# Fitting a nanobody to a Streptomyces thioredoxin

The surface this nanobody covers on its target, a thioredoxin from an unclassified Streptomyces, takes in the active-site cysteine region, nearby loops and part of a helix. All structures and outcomes here are computed, with nothing measured in a laboratory.

Target sequence: MSTVRAITDDDFEEAVRSADRPVLVDFWAPWCGPCRAMGPILDAMAQAHEGRIDIVKVNLDESPQAAQRHGVSSIPALLLFSRGEVVTTLVGARPRTMIESAIADYL

Starting nanobody: EVQLVESGGGLVQAGGSLRLSCAASGSISGIFIMGWYRQAPGKQRVVVASILSDGTITYSNSVKGRFTISRDNAKNTVYLQMNSLKPEDTAVYYCWLVDSYYRIYWGQGTQVTVSS

Here is the predicted structure of the unmutated complex.
Amino acid sequence: MSTVRAITDDDFEEAVRSADRPVLVDFWAPWCGPCRAMGPILDAMAQAHEGRIDIVKVNLDESPQAAQRHGVSSIPALLLFSRGEVVTTLVGARPRTMIESAIADYL
Amino acid sequence: EVQLVESGGGLVQAGGSLRLSCAASGSISGIFIMGWYRQAPGKQRVVVASILSDGTITYSNSVKGRFTISRDNAKNTVYLQMNSLKPEDTAVYYCWLVDSYYRIYWGQGTQVTVSS
Repeated sequence: MSTVRAITDDDFEEAVRSADRPVLVDFWAPWCGPCRAMGPILDAMAQAHEGRIDIVKVNLDESPQAAQRHGVSSIPALLLFSRGEVVTTLVGARPRTMIESAIADYL
Repeated sequence: EVQLVESGGGLVQAGGSLRLSCAASGSISGIFIMGWYRQAPGKQRVVVASILSDGTITYSNSVKGRFTISRDNAKNTVYLQMNSLKPEDTAVYYCWLVDSYYRIYWGQGTQVTVSS
């Protein structure tokens, strides 16, 4: 069963560069209610799109570096990486259909 | 625009103390959390301590018992009292803040150097 994998600043670059597939990164924190509401949505997406994209999450309380480096100025934020480069940014909690529409070209 | 101004860094001998301050100014919608992270030379940034608006405090294990975070809500200021400093505490210390709309602000950093 595919699930959203937790990553840290230590393995961030390998996670976004090493895959042949796009990587959707969820920047979140435990104290952020809207961030927690996105969890089940992203879990369902990880299952539905297994083999097409990777979905990972970065906890800002533990790993602030990637968020700062990539200009994340609010959470929740979803950044889609393709071959190590950000190709789509979504800020704020969003319904699954809006997320999938925004990343459709990479599915 | 929100500005974060850190102060209190400097050079100190091992076993000494420093107190960092970070004042937030500008049009702030409310402060949900304030905190500190640090970046040692050649290392990644790591969280040091945070304090939520309800008073909930979190410390990293490496500083627990030596550092104390506090905030002055009237001044929109967070403090980090650093006692029993060790050379491994040498780093640039960054203030950060999240407002009530979950917008994130990072400070420019203040250097702390602990000599042996």

The site includes target W31 to P34, L60 to Q68, V72 to I75, and D9 and D10. Numbering is sequential along each chain, not an antibody scheme. Each mutant is made from, and compared with, the best design so far, called the template. The starting nanobody cannot be placed on the target with confidence.

## 1. Position 32

F to P at position 32, in CDR1, is predicted to improve binding. A definite pose emerges, with the proline against target W31. Its compact ring may suit that indole better than a bulky phenyl, or may steady the loop. P32 enters the template.

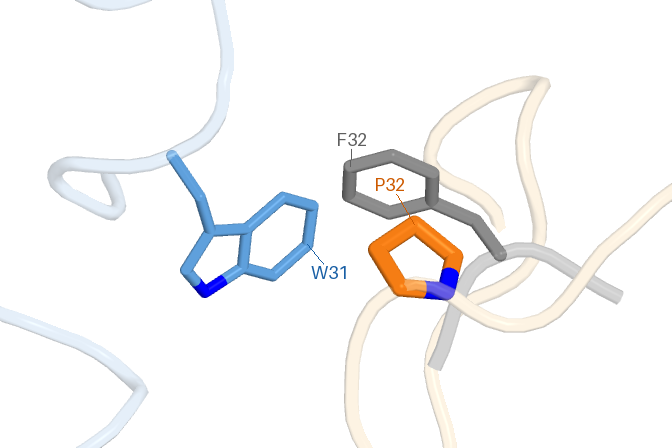
F to P at position 32 beside target W31, with the old side chain gray, the new orange and target residues blue. Only one of the repeated predictions is pictured each time, with dashes for its possible hydrogen bonds; a bond that most other predictions lack is treated as absent in the text.

## 2. Position 32

For P to Y at position 32, the prediction is much worse binding. The pose that sets proline against target W31 becomes uncertain. With both F and Y faring poorly, a large aromatic ring seems ill suited here. P32 stays.

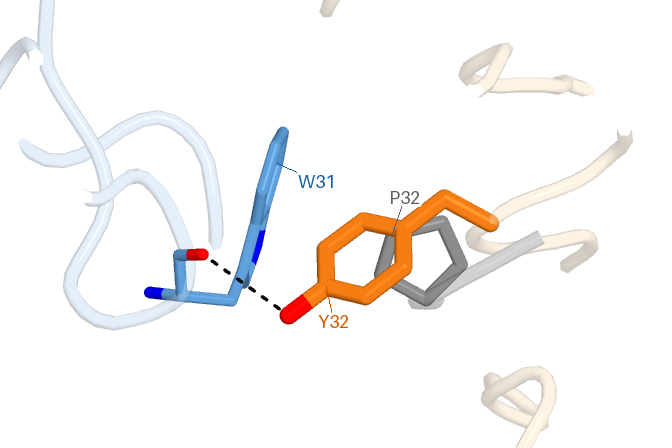
P to Y at position 32 beside target W31.

## 3. Position 104

The variant with I to A at position 104, in CDR3, is predicted to bind far worse. The isoleucine lies against target L60, V72, S73 and S74, and its backbone hydrogen-bonds to that of S73. Alanine yields no reliable pose, presumably because a methyl group cannot fill that space. I104 stays.

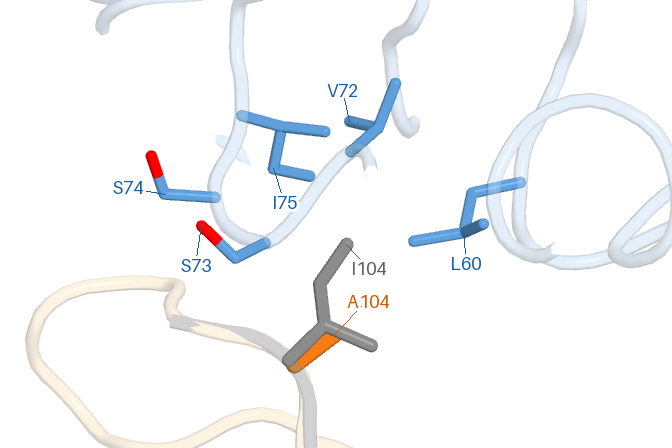
I to A at position 104, overlaid on the earlier pose, with target L60 and V72 to I75.

## 4. Position 102

With Y to W at position 102, in CDR3, predicted binding is stronger. Both residues touch target W31, C32, P34 and I75 and form a backbone hydrogen bond with I75. The broader indole may cover this nonpolar patch more fully. Meanwhile, binder W96 gains contact with target W31 and binder P32 loses it. W102 is carried forward.

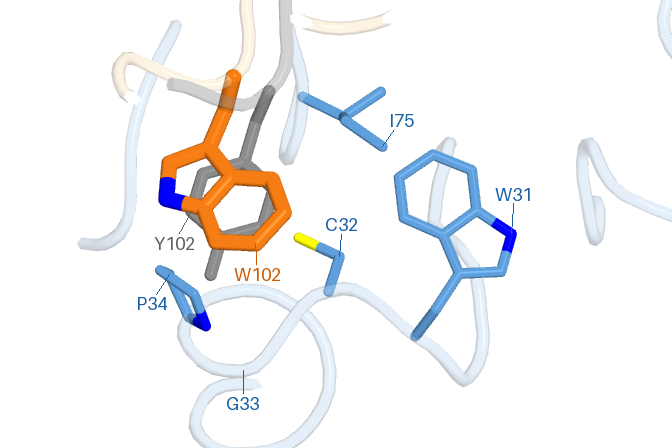
Y to W at position 102 with target W31 to P34 and I75.

## 5. Position 52

The mutant with L to V at position 52, in CDR2, underperforms the template in predicted binding. Leucine reaches target W31, whereas valine, one carbon shorter, makes no lasting contact with the target. Reach appears to matter, and L52 stays.

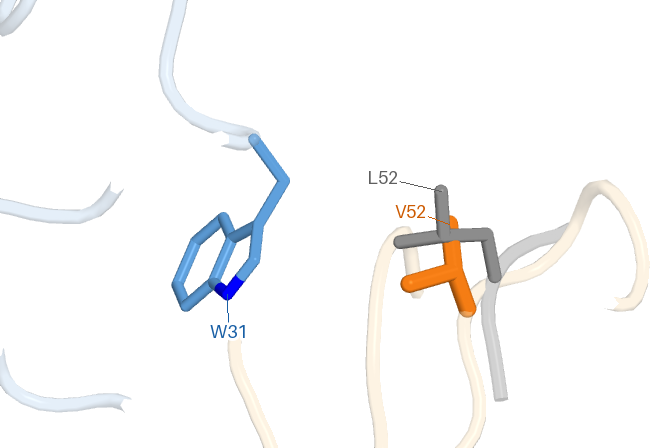
L to V at position 52 beside target W31.

## 6. Position 33

Next is I to M at position 33, in CDR1: predicted to bind far more tightly than the template. Both side chains rest against target W31, but flexible, unbranched methionine may fit the ring more closely. Binder W96 also shifts from target W31 to L60, which may contribute. M33 is carried forward.

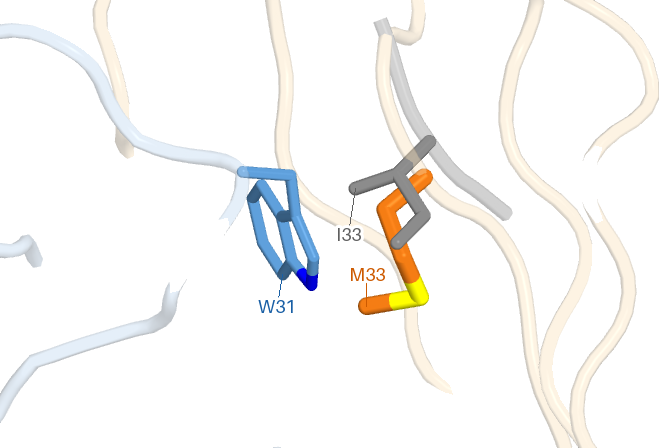
I to M at position 33 beside target W31.

## 7. Positions 30, 32 and 100

Together, G to N at position 30, P to I at position 32 and S to A at position 100 are expected to improve binding. Positions 30 (CDR1) and 100 (CDR3) have no consistent target contact before or after. I32 meets target W31, which P32 no longer reaches, and binder W106 gains a hydrogen bond to the backbone of target V72. The added nonpolar contact is a plausible cause, but no single mutation can be credited. All three enter the template.

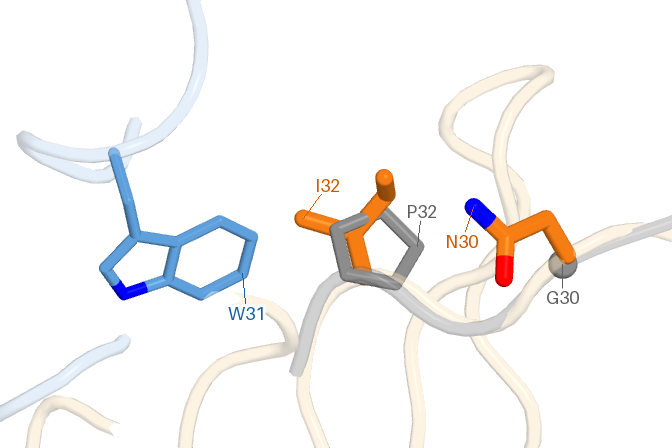
P to I at position 32 and G to N at position 30, with target W31.

## 8. Positions 32, 96 and 103

For I to M at position 32, combined with W to F at position 96 and R to Y at position 103 in CDR3, predicted binding worsens sharply. In the template, I32 touches target W31, W96 touches L60, and R103 grazes S73 and S74. The mutant cannot be placed reliably, and the blame cannot be divided. None is kept.

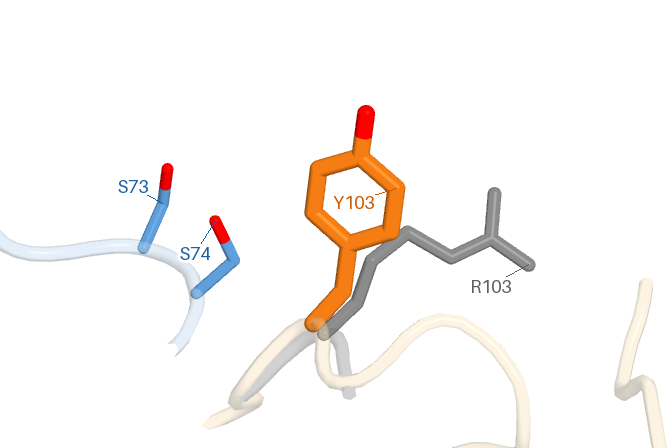
R to Y at position 103 beside target S73 and S74.

## 9. Position 32

The variant with I to L at position 32 is expected to bind worse. Leucine does not maintain isoleucine's contact with target W31. The two are equal in size, so shape is the likely difference: isoleucine branches closer to the backbone. I32 stays.

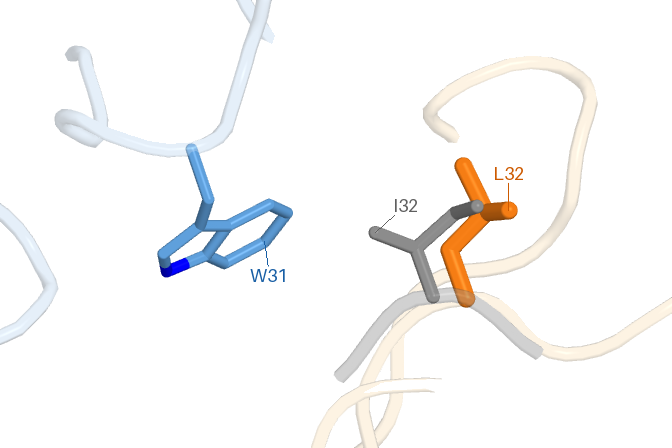
I to L at position 32 beside target W31.

## 10. Position 104

With I to L at position 104, modelled binding is weaker. Leucine keeps the contacts with target V72, S73 and S74 and the backbone bond to S73, and adds L60 and I75. However, binder W106 loses its contact with target A67 and its hydrogen bond to V72. A local gain apparently comes at a neighbor's expense, and I104 stays.

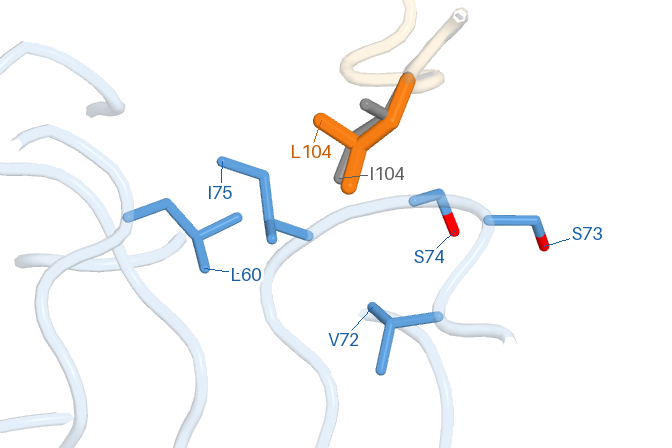
I to L at position 104 with target L60 and V72 to I75.

## 11. Position 102

The mutant with W to I at position 102 falls far below the template in predicted binding. Tryptophan spans target W31, C32, P34 and I75, while isoleucine leaves the pose unresolved. Since tyrosine also supports a pose, this patch seems to need a broad ring, beyond mere hydrophobicity. W102 stays.

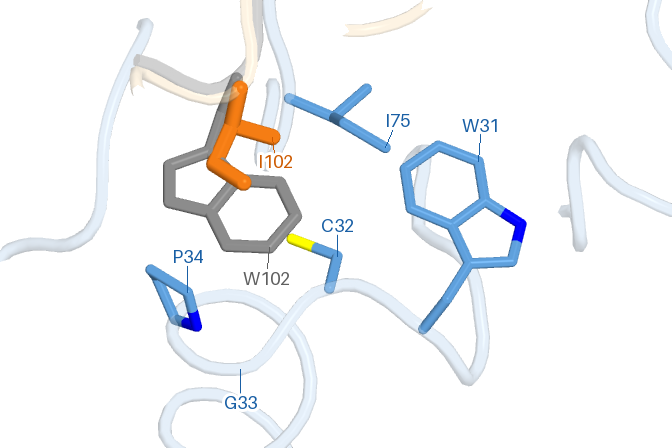
W to I at position 102 with target W31 to P34 and I75.

## 12. Positions 32, 98 and 104

Next come I to R at position 32, V to I at position 98 in CDR3, and I to V at position 104: predicted to bind far more loosely than the template. Binder I32 and V98 both contact target W31, and I104 lies along V72 to S74. The mutant has no dependable pose. Added charge, added bulk or lost filling could each be responsible. None is kept.

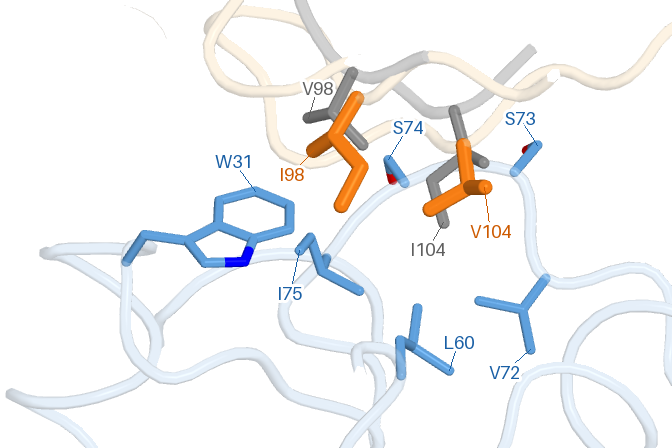
I to V at position 104 and V to I at position 98, overlaid on the earlier pose, with target W31, L60 and V72 to I75.

## 13. Position 52

L to W at position 52 is predicted to impair binding severely. Tryptophan still touches target W31, but binder V47 loses target E62, and binder I104 trades V72 for I75. The large ring may push the nanobody out of register. With valine seemingly too short, leucine looks the best fit tried, and it stays.

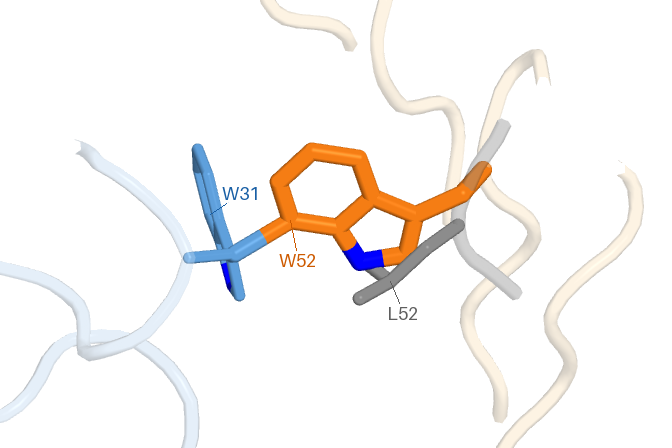
L to W at position 52 beside target W31.

## 14. Position 96

For W to E at position 96, the prediction is much worse binding. Tryptophan leans on target L60, and with glutamate the pose is in doubt. Replacing a large nonpolar surface with a negative charge near target D61 is likely unfavorable on both counts. W96 stays.

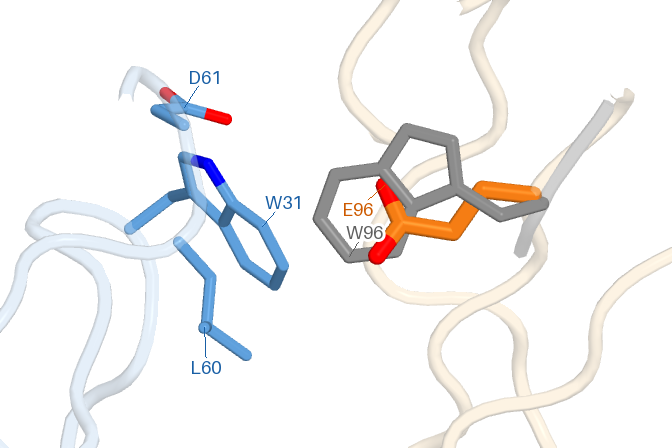
W to E at position 96, overlaid on the earlier pose, with target W31, L60 and D61.

## 15. Position 103

The variant with R to G at position 103 is predicted to bind far worse. Arginine only brushes target S73 and S74, and glycine only brushes I75, yet binder I104 loses target V72. Glycine's flexibility may loosen the backbone between binder W102 and I104, both of which hydrogen-bond to the target. R103 stays.

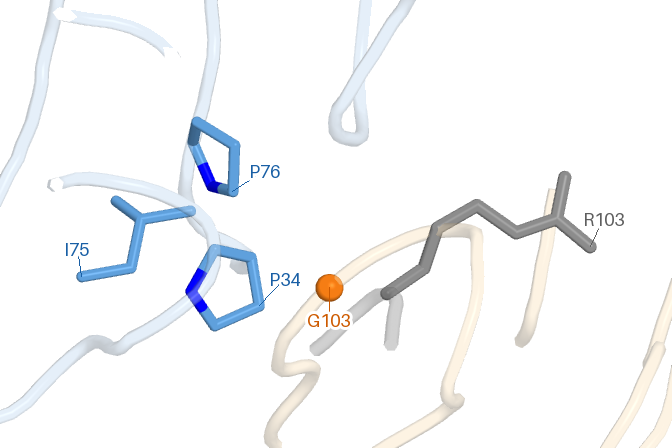
R to G at position 103, with the old binder overlaid on the new pose, beside target P34, I75 and P76.

## 16. Position 103

With R to L at position 103, predicted binding is about the same. Leucine makes the same glancing contact with target S73 and S74. The charge therefore seems dispensable, consistent with glycine's problem being flexibility. With no gain, the template keeps R103.

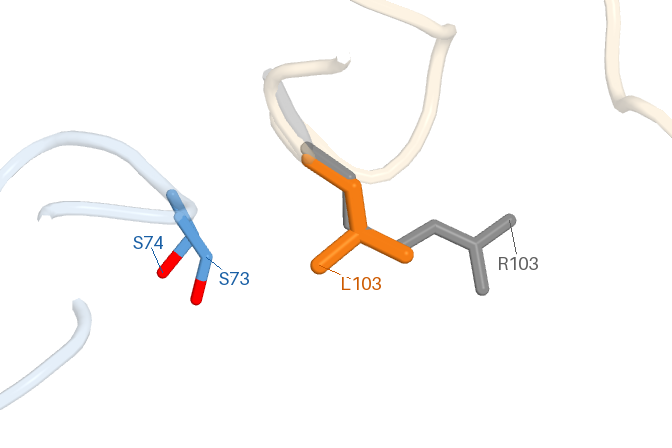
R to L at position 103 beside target S73 and S74.

## 17. Position 96

The mutant with W to Y at position 96 trails the template badly in predicted binding. Tyrosine gives up target L60 and only grazes D61. Binder I104 also loses target V72, and binder W106 loses A67. A smaller, more polar ring apparently cannot support this part of the interface. W96 stays.

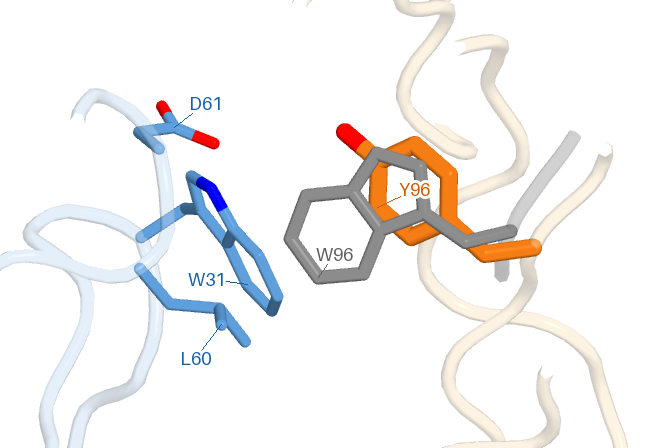
W to Y at position 96 with target W31, L60 and D61.

## 18. Position 96

Next is W to R at position 96: expected to bind much more loosely than the template. Arginine exchanges the L60 contact for a salt bridge with target D61, and the framework contacts rearrange. Binder Y37 hydrogen-bonds to the backbone of target L60 instead of to Q68. Binder R45 rests against target P64 and Q65 but loses its backbone bond to Q65, and binder V47 loses target E62. The salt bridge seems a poor substitute for the indole's packing. W96 stays.

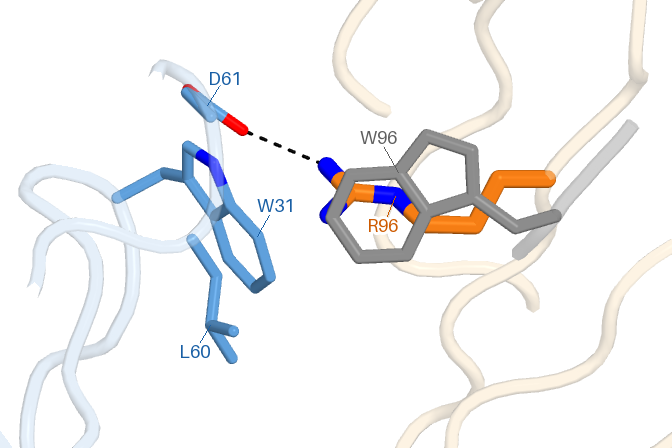
W to R at position 96 with target W31, L60 and D61.

## What the predictions favor

The best design is mutant 7, carrying N30, I32, M33, A100 and W102. It has a confident modelled interface and far better predicted binding than the start.

Final nanobody: EVQLVESGGGLVQAGGSLRLSCAASGSISNIIMMGWYRQAPGKQRVVVASILSDGTITYSNSVKGRFTISRDNAKNTVYLQMNSLKPEDTAVYYCWLVDAYWRIYWGQGTQVTVSS

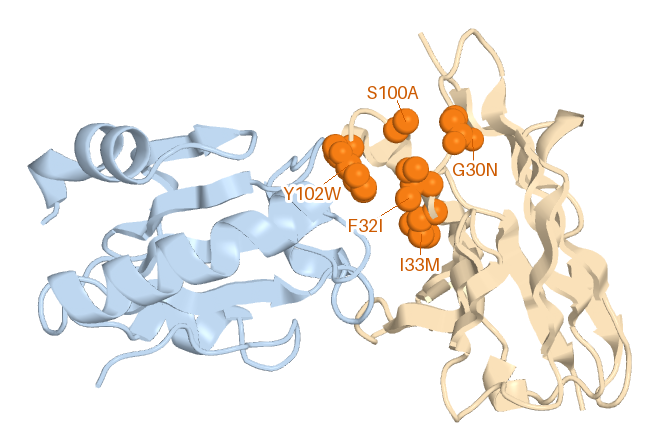
The final complex, with the target pale blue, the binder pale orange and side chains that differ from the start as orange spheres.

The predictions favor surrounding target W31 with nonpolar side chains of particular shapes: binder I32, M33, L52 and V98. They favor tryptophan at 102 over target W31, C32, P34 and I75, tryptophan at 96 against L60, and isoleucine at 104 along V72 to S74. Binder residues 102 and 104 also pair their backbones with target I75 and S73.

Framework residues, none of them mutated here, complete the interface. Binder Y37, Q44, R45, V47 and W106 cover the target's P64 to Q68 helix and nearby D9, E62 and V72, mixing packing with hydrogen bonds.

The predictions argue against F, Y or L at 32, a shorter or much bulkier residue at 52, charge or tyrosine at 96, isoleucine at 102, and alanine or leucine at 104. Position 103 accepts arginine or leucine, but glycine is best avoided.